# Tuning an Antibody Fv Against a Stress-Response A/B Barrel Protein

The target is a stress-response A/B barrel domain-containing protein; the sequence shown may be one domain of it.

Target sequence: MNIYTIYAELAEGVKDKEFVEKITEYFNTLPQLHAFRITRMKLGFRSADLGEWRIDMEFKTMQDLDDAMDRVLYAKDTMQAHIGFAKLVDADSLDHFLYRDWPDEV

Starting design, an antibody Fv, with residues numbered sequentially along each chain: VH: QVQLVQSGAEMKKPGASVKVSCKASGYDFTDHDIHWVRQAPGQGLEWMGWIDPDNGNTNYAQKFQDWVTMTRDTSINTAYMELRLRSDDTAVYYCARALYLFNHESLGDWGQGTLVTVSS VL: DIQMTQSPSFLSASVGDRVTITCRASQGRSNFLAWYQQKPGKAPKLLIYALFFLQRGVPSRFGGSGSGTEFTLTISSLQPEDFATYYCQQSRKRLLTFGPGTKVEIK

Predicted starting complex, target first:
């Protein structure tokens, strides 16, 4: 599994419900998306300075991830849904990570 | 196939203006910002600004704020950059189509460039 | 107010070499960087967007990485067509800043 993880803060004045609705609309435009999880930081013991919101997007293959990103760039429905949630995020707070399962497949 | 086709080279004097056109095809013209980037001979890339073709809104780099005007005509899918020229404005001027991902823009498709030469 | 630097400014290499180009932002938390290739007399070509995603048609020998204020472009096995100038570019609040470029030439 390939897990694309975003940490973010919401933009000033944005309500939790509005953000969750908009990012869910985005997820629904991605046939390549295997699963997702939305969580909020409860307590941080490290000085990583990560955003409170954590979004995990799971893709079975790297090709699925590449195809999803291609939809964000070129498919009108996905592109507009992406803009819809992304404008609700404080852009300066964004951190992105790509994780892979342990152990690595041979 | 996305294409951006620019108008031909220009020879101008300081104090004149130049208007470079950028005709877009192969996509919905109003869905993507158009950026303008210049490159003086032997130099790097310098960002000038963008126009949103959907509503005509612009944002210019501070250096160009009083010198450049960006416009578009959605009936012919064409963006324009007009610059009031100074002697140091000799450069190749590019238009480029923005690709948007996670509040980040990258310039995925570029015009062929328009050489503007300013000589006295 | 973000300034970009690139190192090296100039690189001489042989076909088959592994090449690494570094881009550094003066400040910020931006993890979003694009890389461009430009050959003489041609428009720049987007190679990598949003740090590590390859643009359509870009060979897999190109890779992007980095975090914080330091980012790298790697060419795993340099080919004859890869001799060009490479620019990084940061986007913040839809304002773009290019690095000064790194020229890669044949040794």
């Amino acid at each position: 599994m390939n897990i694309y993880t975003i940490y973010a803060e919401l933009a000033e004045g944005v309500k939790d419900k509005e953000f969750v609705e908009k990012i869910t609309e985005y997820f629904n435009t991605l046939p390549q998306l295997h699963a997702f999880r939305i969580t909020r930081m409860k307590l941080g013991f490290r000085s990583a300075d990560l955003g409170e919101w954590r979004i995990d997007m799971e893709f079975k293959t790297m090709q699925d991830l590449d195809d999803a990103m291609d939809r964000v760039l070129y498919a009108k429905d996905t592109m507009q849904a992406h803009i819809g949630f992304a404008k609700l995020v404080d852009a300066d707070s964004l951190d992105h990570f790509l994780y892979r399962d342990w152990p690595d497949e041979v | 196939q996305v294409q951006l086709v620019q108008s031909g080279a220009e020879m101008k004097k300081p104090g004149a203006s130049v208007k470079v056109s950028c005709k877009a095809s192969g996509y919905d013209f109003t869905d993507h910002d158009i950026h303008w980037v210049r490159q003086a001979p032997g130099q790097g890339l310098e960002w000038m600004g963008w126009i949103d073709p959907d509503n005509g809104n612009t944002n210019y780099a501070q250096k160009f704020q009083d010198w450049v005007t960006m416009t578009r005509d959605t009936s012919i899918n064409t963006a324009y950059m007009e610059l009031r020229l100074r002697s140091d404005d000799t450069a190749v001027y590019y238009c480029a189509r923005a690709l948007y991902l996670f509040n980040h823009e990258s310039l995925g498709d570029w015009g062929q460039g328009t050489l503007v030469t300013v000589s006295s | 107010d973000i300034q970009m630097t690139q190192s090296p400014s100039f690189l001489s290499a042989s076909v088959g070499d592994r090449v690494t180009i570094t881009c550094r932002a003066s400040q910020g938390r931006s993890n979003f960087l694009a890389w461009y290739q430009q050959k003489p007399g041609k428009a720049p070509k987007l190679l990598i967007y949003a740090l590590f995603f390859l643009q359509r048609g870009v060979p897999s020998r190109f890779g992007g990485s980095g975090s914080g204020t330091e980012f790298t472009l790697t060419i795993s096995s340099l080919q004859p067509e890869d001799f060009a100038t490479y620019y990084c570019q940061q986007s913040r609040k839809r304002l773009l800043t290019f690095g000064p470029g790194t020229k890669v030439e044949i040794k």

The structures and binding effects described here are all computed predictions; none has been measured in the lab.

## Round 1: VH Asp31→Asn

The starting design is the first parent. Asp31 sits in CDR-H1 of VH, where its negative charge forms a salt bridge with the target's Lys76 and its side chain rests against the target's Met79. The change to Asn keeps a similar size and shape but removes the charge.

With Asn31, the design is less likely to bind, by the model, and the parent stays. The contact with Met79 survives, but the salt bridge to Lys76 is gone. The likely reason is that a neutral amide cannot replace a full negative charge opposite a lysine.

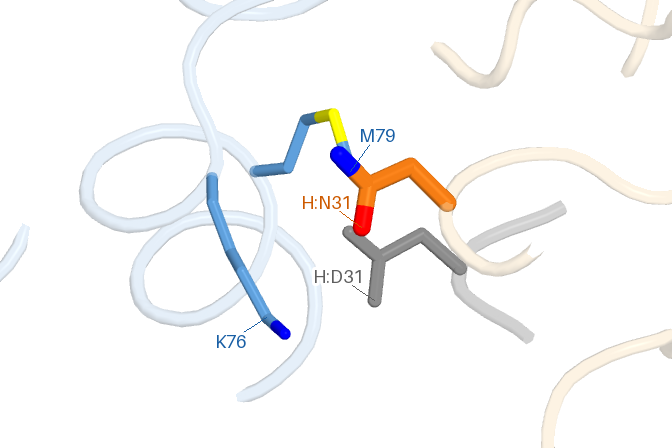
VH Asp31→Asn, with the old side chain in gray, the new one in orange, and the target's Lys76 and Met79 in blue. Only one of the repeated predictions is pictured each time, with dashes for its possible hydrogen bonds; the description keeps to bonds found in a majority of the models.

## Round 2: VL Arg29→Lys

Arg29 lies in CDR-L1 of VL, facing acidic residues of the target. It forms salt bridges with Asp49 and Asp95, hydrogen-bonds to the backbone of Asp49, and also touches Ser93. Lys carries the same positive charge on a slimmer side chain.

The change is predicted to be deleterious, so Arg29 is kept. Lys29 only grazes Asp49, and both salt bridges disappear. Contacts elsewhere loosen too: VH Phe102 leaves the target's Met69, and VH Asn103 loses its hold on Ala86. Charge alone seems not to be enough here; arginine's larger group, able to make several polar contacts at once, probably suits this acidic patch better.

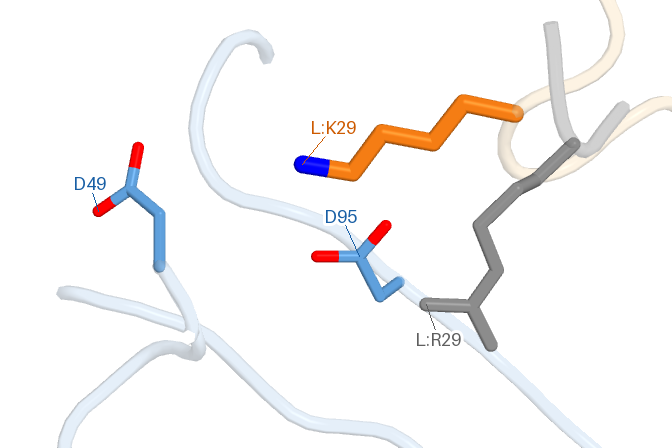
VL Arg29→Lys, with the old binder laid onto the new pose and the target's Asp49 and Asp95 drawn.

## Round 3: VH Asn103→Asp

Asn103 is in CDR-H3 of VH. Its side chain hydrogen-bonds to the backbone of the target's Ala86 and lies against Ala86 and Ala91. The change to Asp swaps a neutral amide for a negative charge at nearly the same size.

The Asp103 version is expected to be a weaker binder than the parent, which carries on unchanged. The new side chain gives up the alanines and rests against the target's Leu94 instead. In CDR-H1, VH Asp28 and Asp31 both lose their salt bridges with Lys76, while VL Phe53 gains a contact with the target's Asp66. A plausible reason is that a negative charge fits poorly beside nonpolar residues and close to the target's own acidic Asp92 and Asp95.

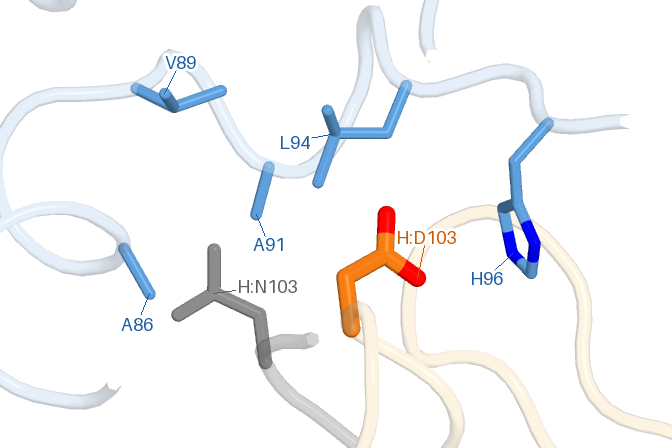
VH Asn103→Asp, with the target's Ala86, Val89, Ala91, Leu94 and His96 drawn.

## Round 4: VL Arg92→Lys

Arg92, in CDR-L3 of VL, forms a salt bridge with the target's Asp92. Lys keeps the positive charge but changes the shape of the group that carries it.

This one is predicted to be neutral, and the parent stays. Lys92 merely brushes Asp92, without a salt bridge, while VH His32 picks up a contact with the target's Met79. The original salt bridge may add little to predicted binding, perhaps because charged groups near water pay a cost to pair up.

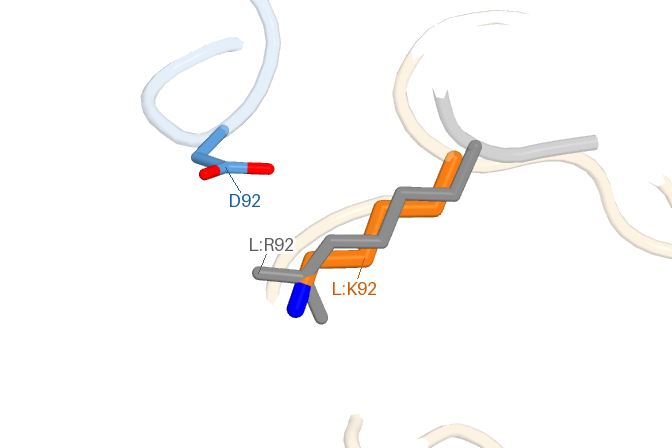
VL Arg92→Lys, with the target's Asp92 drawn.

## Round 5: VH Asn103→Gly

This round returns to VH position 103, where the parent's Asn hydrogen-bonds to the backbone of Ala86 and touches Ala86 and Ala91. Gly removes the side chain altogether.

The model gives a predicted gain, and Gly103 becomes part of the new parent. The residue now only skims Ala86 and Ala91, and the hydrogen bond is lost. VL Phe52 gains a contact with the target's His96, while VH Phe102 leaves Met69 and His96, and VL Arg29 leaves Ser93. On contacts alone this looks like a loss, so they do not explain the result. One possibility is that a small, uncharged residue suits this tight, alanine-lined spot better than a polar side chain does.

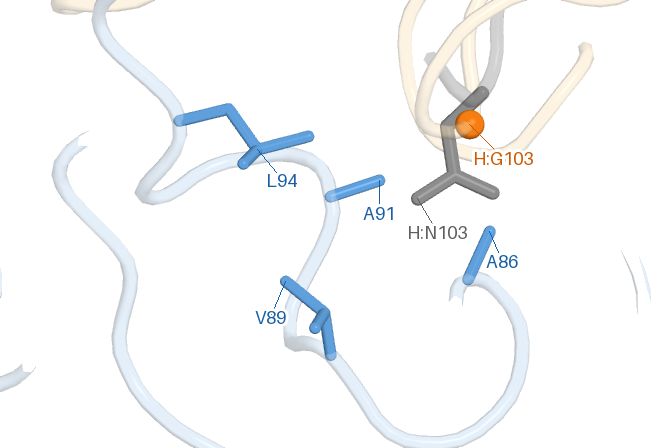
VH Asn103→Gly, with the target's Ala86, Val89, Ala91 and Leu94 drawn.

## Round 6: VL Phe32→Arg

Phe32 sits in CDR-L1 of VL, its ring against the target's Leu94 and His96. Arg is long and positively charged, and the target has acidic residues nearby.

Arg32 makes the design less likely to bind, by the model, and Phe32 stays. The new side chain hydrogen-bonds to the backbone of the target's Ala91 but no longer rests on Leu94 or His96. The hydrogen bond probably does not repay the loss of a nonpolar, aromatic surface.

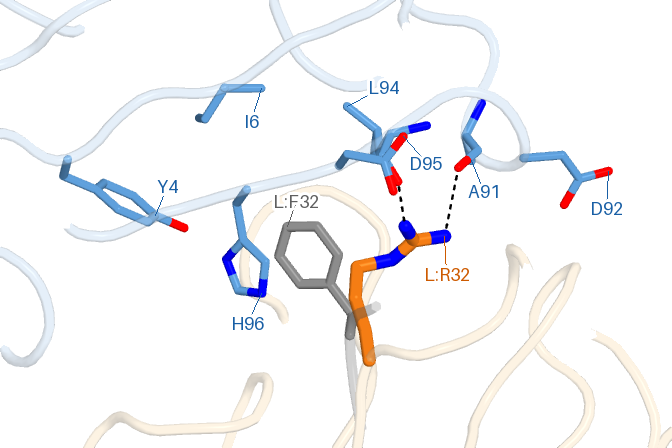
VL Phe32→Arg, with the target's Tyr4, Ile6, Ala91, Asp92, Leu94, Asp95 and His96 drawn.

## Round 7: VL Phe32→Ala

At the same position, Ala stays nonpolar but cuts the side chain down to a single methyl group. The parent's Phe32 still touches Leu94 and His96.

A predicted loss follows, and the parent is retained. Ala32 makes no lasting contact with the target. Nearby, VL Asn31 loses a hydrogen bond to the backbone of His96 and VL Phe52 drops its contact with His96, though VH Phe102 gains one there. Being nonpolar is apparently not enough; the side chain likely needs the size to reach the target.

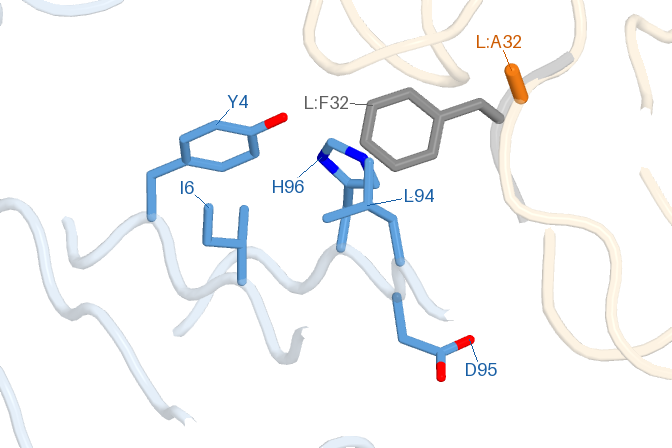
VL Phe32→Ala, with the target's Tyr4, Ile6, Leu94, Asp95 and His96 drawn.

## Round 8: VL Arg92→Ser

Back in CDR-L3, the parent's Arg92 pairs with the target's Asp92. Ser is short and uncharged, so this change takes away both the reach and the charge.

The model expects no real difference in binding, and Arg92 remains in the parent. Ser92 just brushes Asp92 and the salt bridge is gone. As with Lys at this position, losing that pairing costs little in the prediction, which suggests that the position is tolerant.

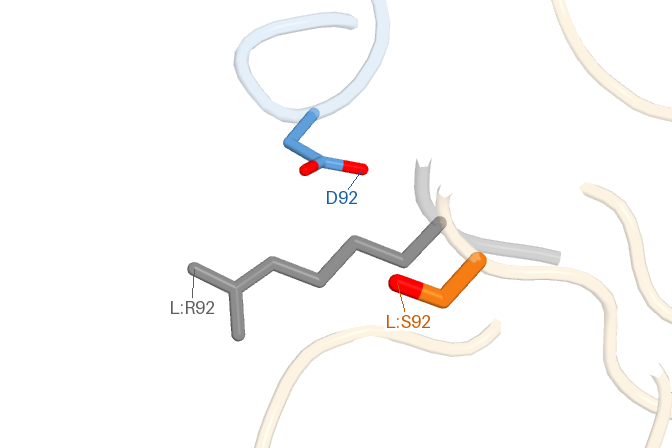
VL Arg92→Ser, with the target's Asp92 drawn.

## Round 9: VH Leu101→Phe

Leu101 is in CDR-H3 of VH, touching Met69 and Val72 on a helix of the target. Phe is also nonpolar but larger, with a flat aromatic ring.

Phe101 is expected to be a stronger binder than the parent, and it is carried forward alongside Gly103. The ring keeps Met69 and Val72 and adds Tyr4 and Leu73. Around it, VH Phe102 trades Tyr4 for Leu94, VL Tyr49 leaves Met69, and VL Asn31 now hydrogen-bonds to Asp95 and to the backbone of Leu94 rather than that of His96. The extra nonpolar surface against a greasy patch is the likeliest source of the gain.

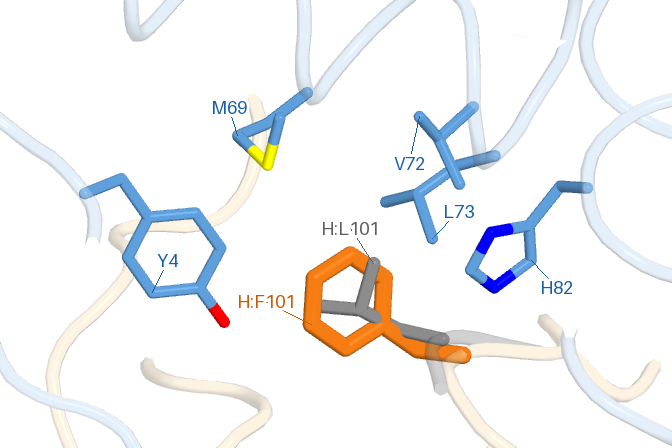
VH Leu101→Phe, with the target's Tyr4, Met69, Val72, Leu73 and His82 drawn.

## Round 10: VL Ala50→Met

Ala50, in CDR-L2 of VL, is a small residue that only skims the target's His96. Met is much longer and flexible.

The change is predicted to be strongly deleterious, and Ala50 is kept. Met50 does gain contact with His96, as does VL Asn31, and VH Asp31 gains Met79, but VL Phe32 is no longer against His96. The added bulk probably crowds a spot that suits a small residue, at the expense of the neighboring ring.

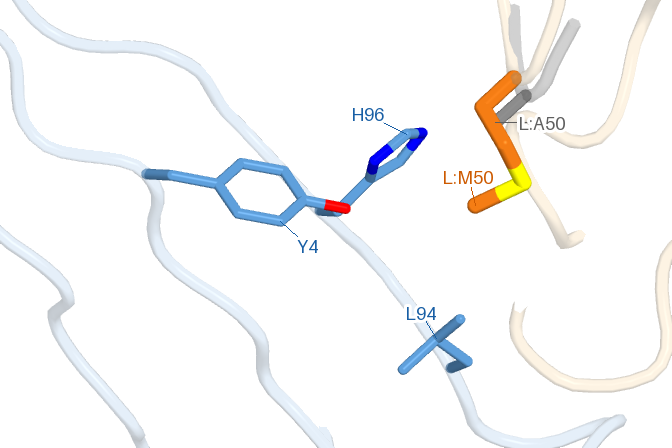
VL Ala50→Met, with the target's Tyr4, Leu94 and His96 drawn.

## Round 11: VL Leu51→Met

Next along CDR-L2, Leu51 also does no more than graze His96. Met is similarly nonpolar, but unbranched and more flexible.

By the model, Met51 is less likely to bind, and the parent stands. The new side chain grazes His96 just as the old one did, so the contacts do not explain the drop.

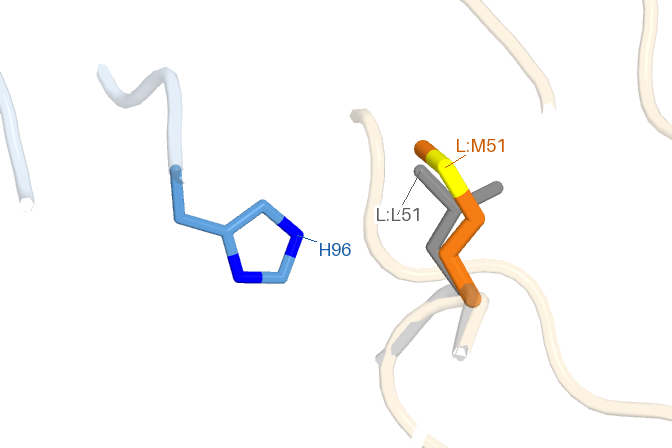
VL Leu51→Met, with the target's His96 drawn.

## Round 12: VL Tyr49→Met

Tyr49 is a framework residue just before CDR-L2 in VL, and its side chain sits against the target's Leu73. Met would keep a sizable side chain there but lose the aromatic ring and the hydroxyl.

A large predicted loss results, and Tyr49 stays. Met49 still touches Leu73, and VH Phe101 gains His82, yet VL Gln55 loses its hydrogen bond to the target's Tyr74. Contact with Leu73 is evidently not the whole story; the aromatic ring may be what matters at this position.

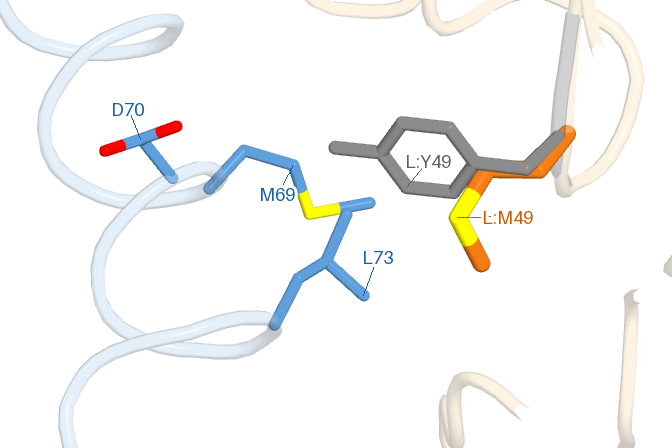
VL Tyr49→Met, with the target's Met69, Asp70 and Leu73 drawn.

## Round 13: VL Phe32→Tyr

The parent's Phe32 still lies against Leu94 and His96. Tyr keeps the aromatic ring and adds a single hydroxyl.

This version is expected to be a weaker binder, so Phe32 is retained. Tyr32 holds no lasting contact with the target, and VL Asn31 loses its hydrogen bonds to Asp95 and to the backbone of Leu94. The added polar group is probably unwelcome in a nonpolar contact.

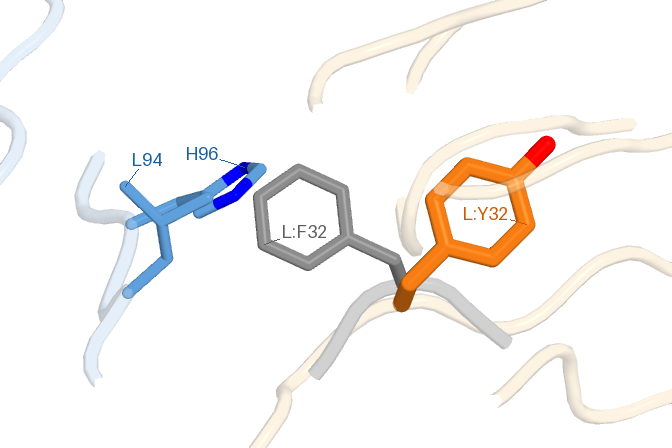
VL Phe32→Tyr, with the target's Leu94 and His96 drawn.

## Round 14: VL Arg56→Tyr

Arg56, in CDR-L2 of VL, forms a salt bridge with the target's Asp70 and lies against Tyr74. Tyr exchanges the charge for an aromatic ring.

The swap is predicted to be neutral, and the parent keeps Arg56. Tyr56 only brushes Asp70, and both the salt bridge and the Tyr74 contact are lost. This charge pair, too, seems to contribute little to predicted binding.

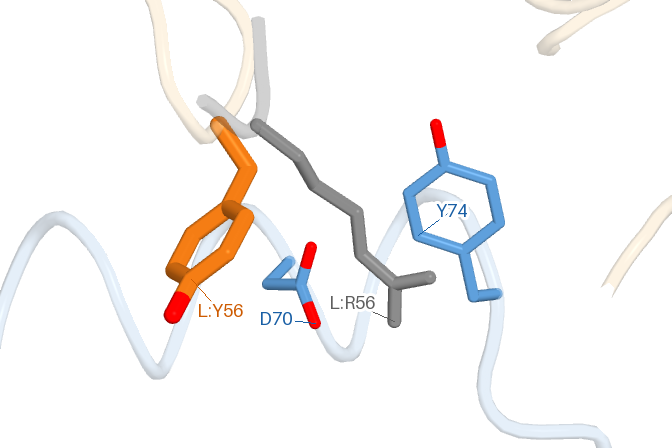
VL Arg56→Tyr, with the target's Asp70 and Tyr74 drawn.

## Round 15: VH Phe102→Leu

Phe102 is in CDR-H3 of VH, beside the carried-forward Phe101. Its side chain touches the target's Ile6, His82, Phe85 and Leu94, and its backbone hydrogen-bonds to His82. Leu is nonpolar too, but smaller and without a ring.

The change is predicted to be beneficial, and Leu102 joins the new parent. It keeps Ile6, Phe85 and the backbone hydrogen bond, while giving up the side-chain contacts with His82 and Leu94. VH His104 now hydrogen-bonds to the backbone of Ala91, and the backbone of VL Lys93 does so with Asp92. A smaller nonpolar side chain may simply fit better here, leaving room for these polar contacts.

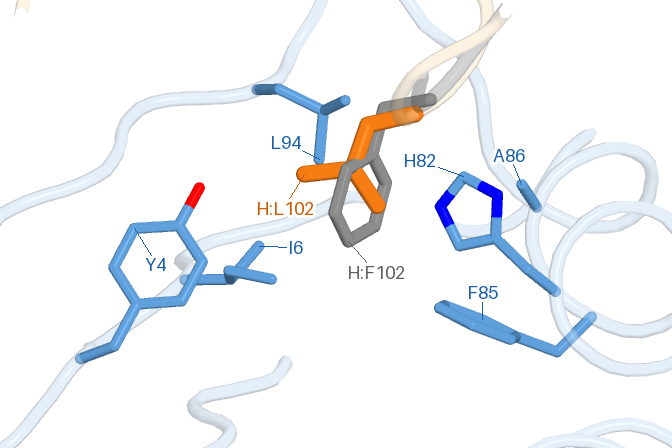
VH Phe102→Leu, with the target's Tyr4, Ile6, His82, Phe85, Ala86 and Leu94 drawn.

## The best design

The overall best is the Round 15 design, which combines VH Asn103→Gly, Leu101→Phe and Phe102→Leu. It is predicted to be a much stronger binder than the starting design, and the model is confident in its pose.

Final design: VH: QVQLVQSGAEMKKPGASVKVSCKASGYDFTDHDIHWVRQAPGQGLEWMGWIDPDNGNTNYAQKFQDWVTMTRDTSINTAYMELRLRSDDTAVYYCARALYFLGHESLGDWGQGTLVTVSS VL: DIQMTQSPSFLSASVGDRVTITCRASQGRSNFLAWYQQKPGKAPKLLIYALFFLQRGVPSRFGGSGSGTEFTLTISSLQPEDFATYYCQQSRKRLLTFGPGTKVEIK

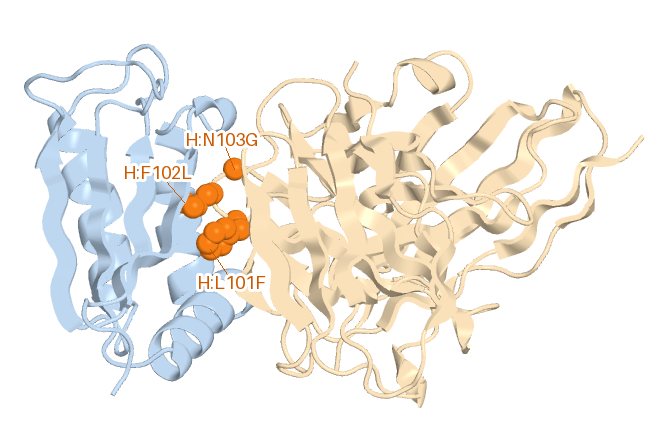
The whole final complex, with the target in pale blue, the binder in pale orange, and the side chains that differ from the start as orange spheres.

## What this target wants from a binder

The predictions favor a nonpolar center with selected charges around it. In CDR-H3 of VH, position 101 does better with a large aromatic Phe against Tyr4, Met69, Val72 and Leu73 of the target, while its neighbor 102 does better with the smaller Leu. Position 103 favors Gly; Asp there is a predicted loss, so added negative charge is best avoided.

In VL, position 32 calls for Phe specifically. Charge, a shorter side chain and even one added hydroxyl all lower predicted binding. Tyr49 and Ala50 look like positions to leave alone, since Met at either brings a large predicted loss. Leu51 also favors staying put, for reasons the contacts do not show.

Charges matter unevenly. The predictions favor Asp at VH 31, opposite the target's Lys76, and Arg rather than Lys at VL 29, facing its acidic residues. Yet VL Arg92 and Arg56 can each lose a salt bridge with little predicted effect, which makes them reasonable places to vary a sequence. The broader lesson is that counting contacts is a poor guide here: Gly103 gives up a hydrogen bond and is still favored, while Met50 gains a contact and is strongly disfavored. Fit seems to matter as much as the number of partners.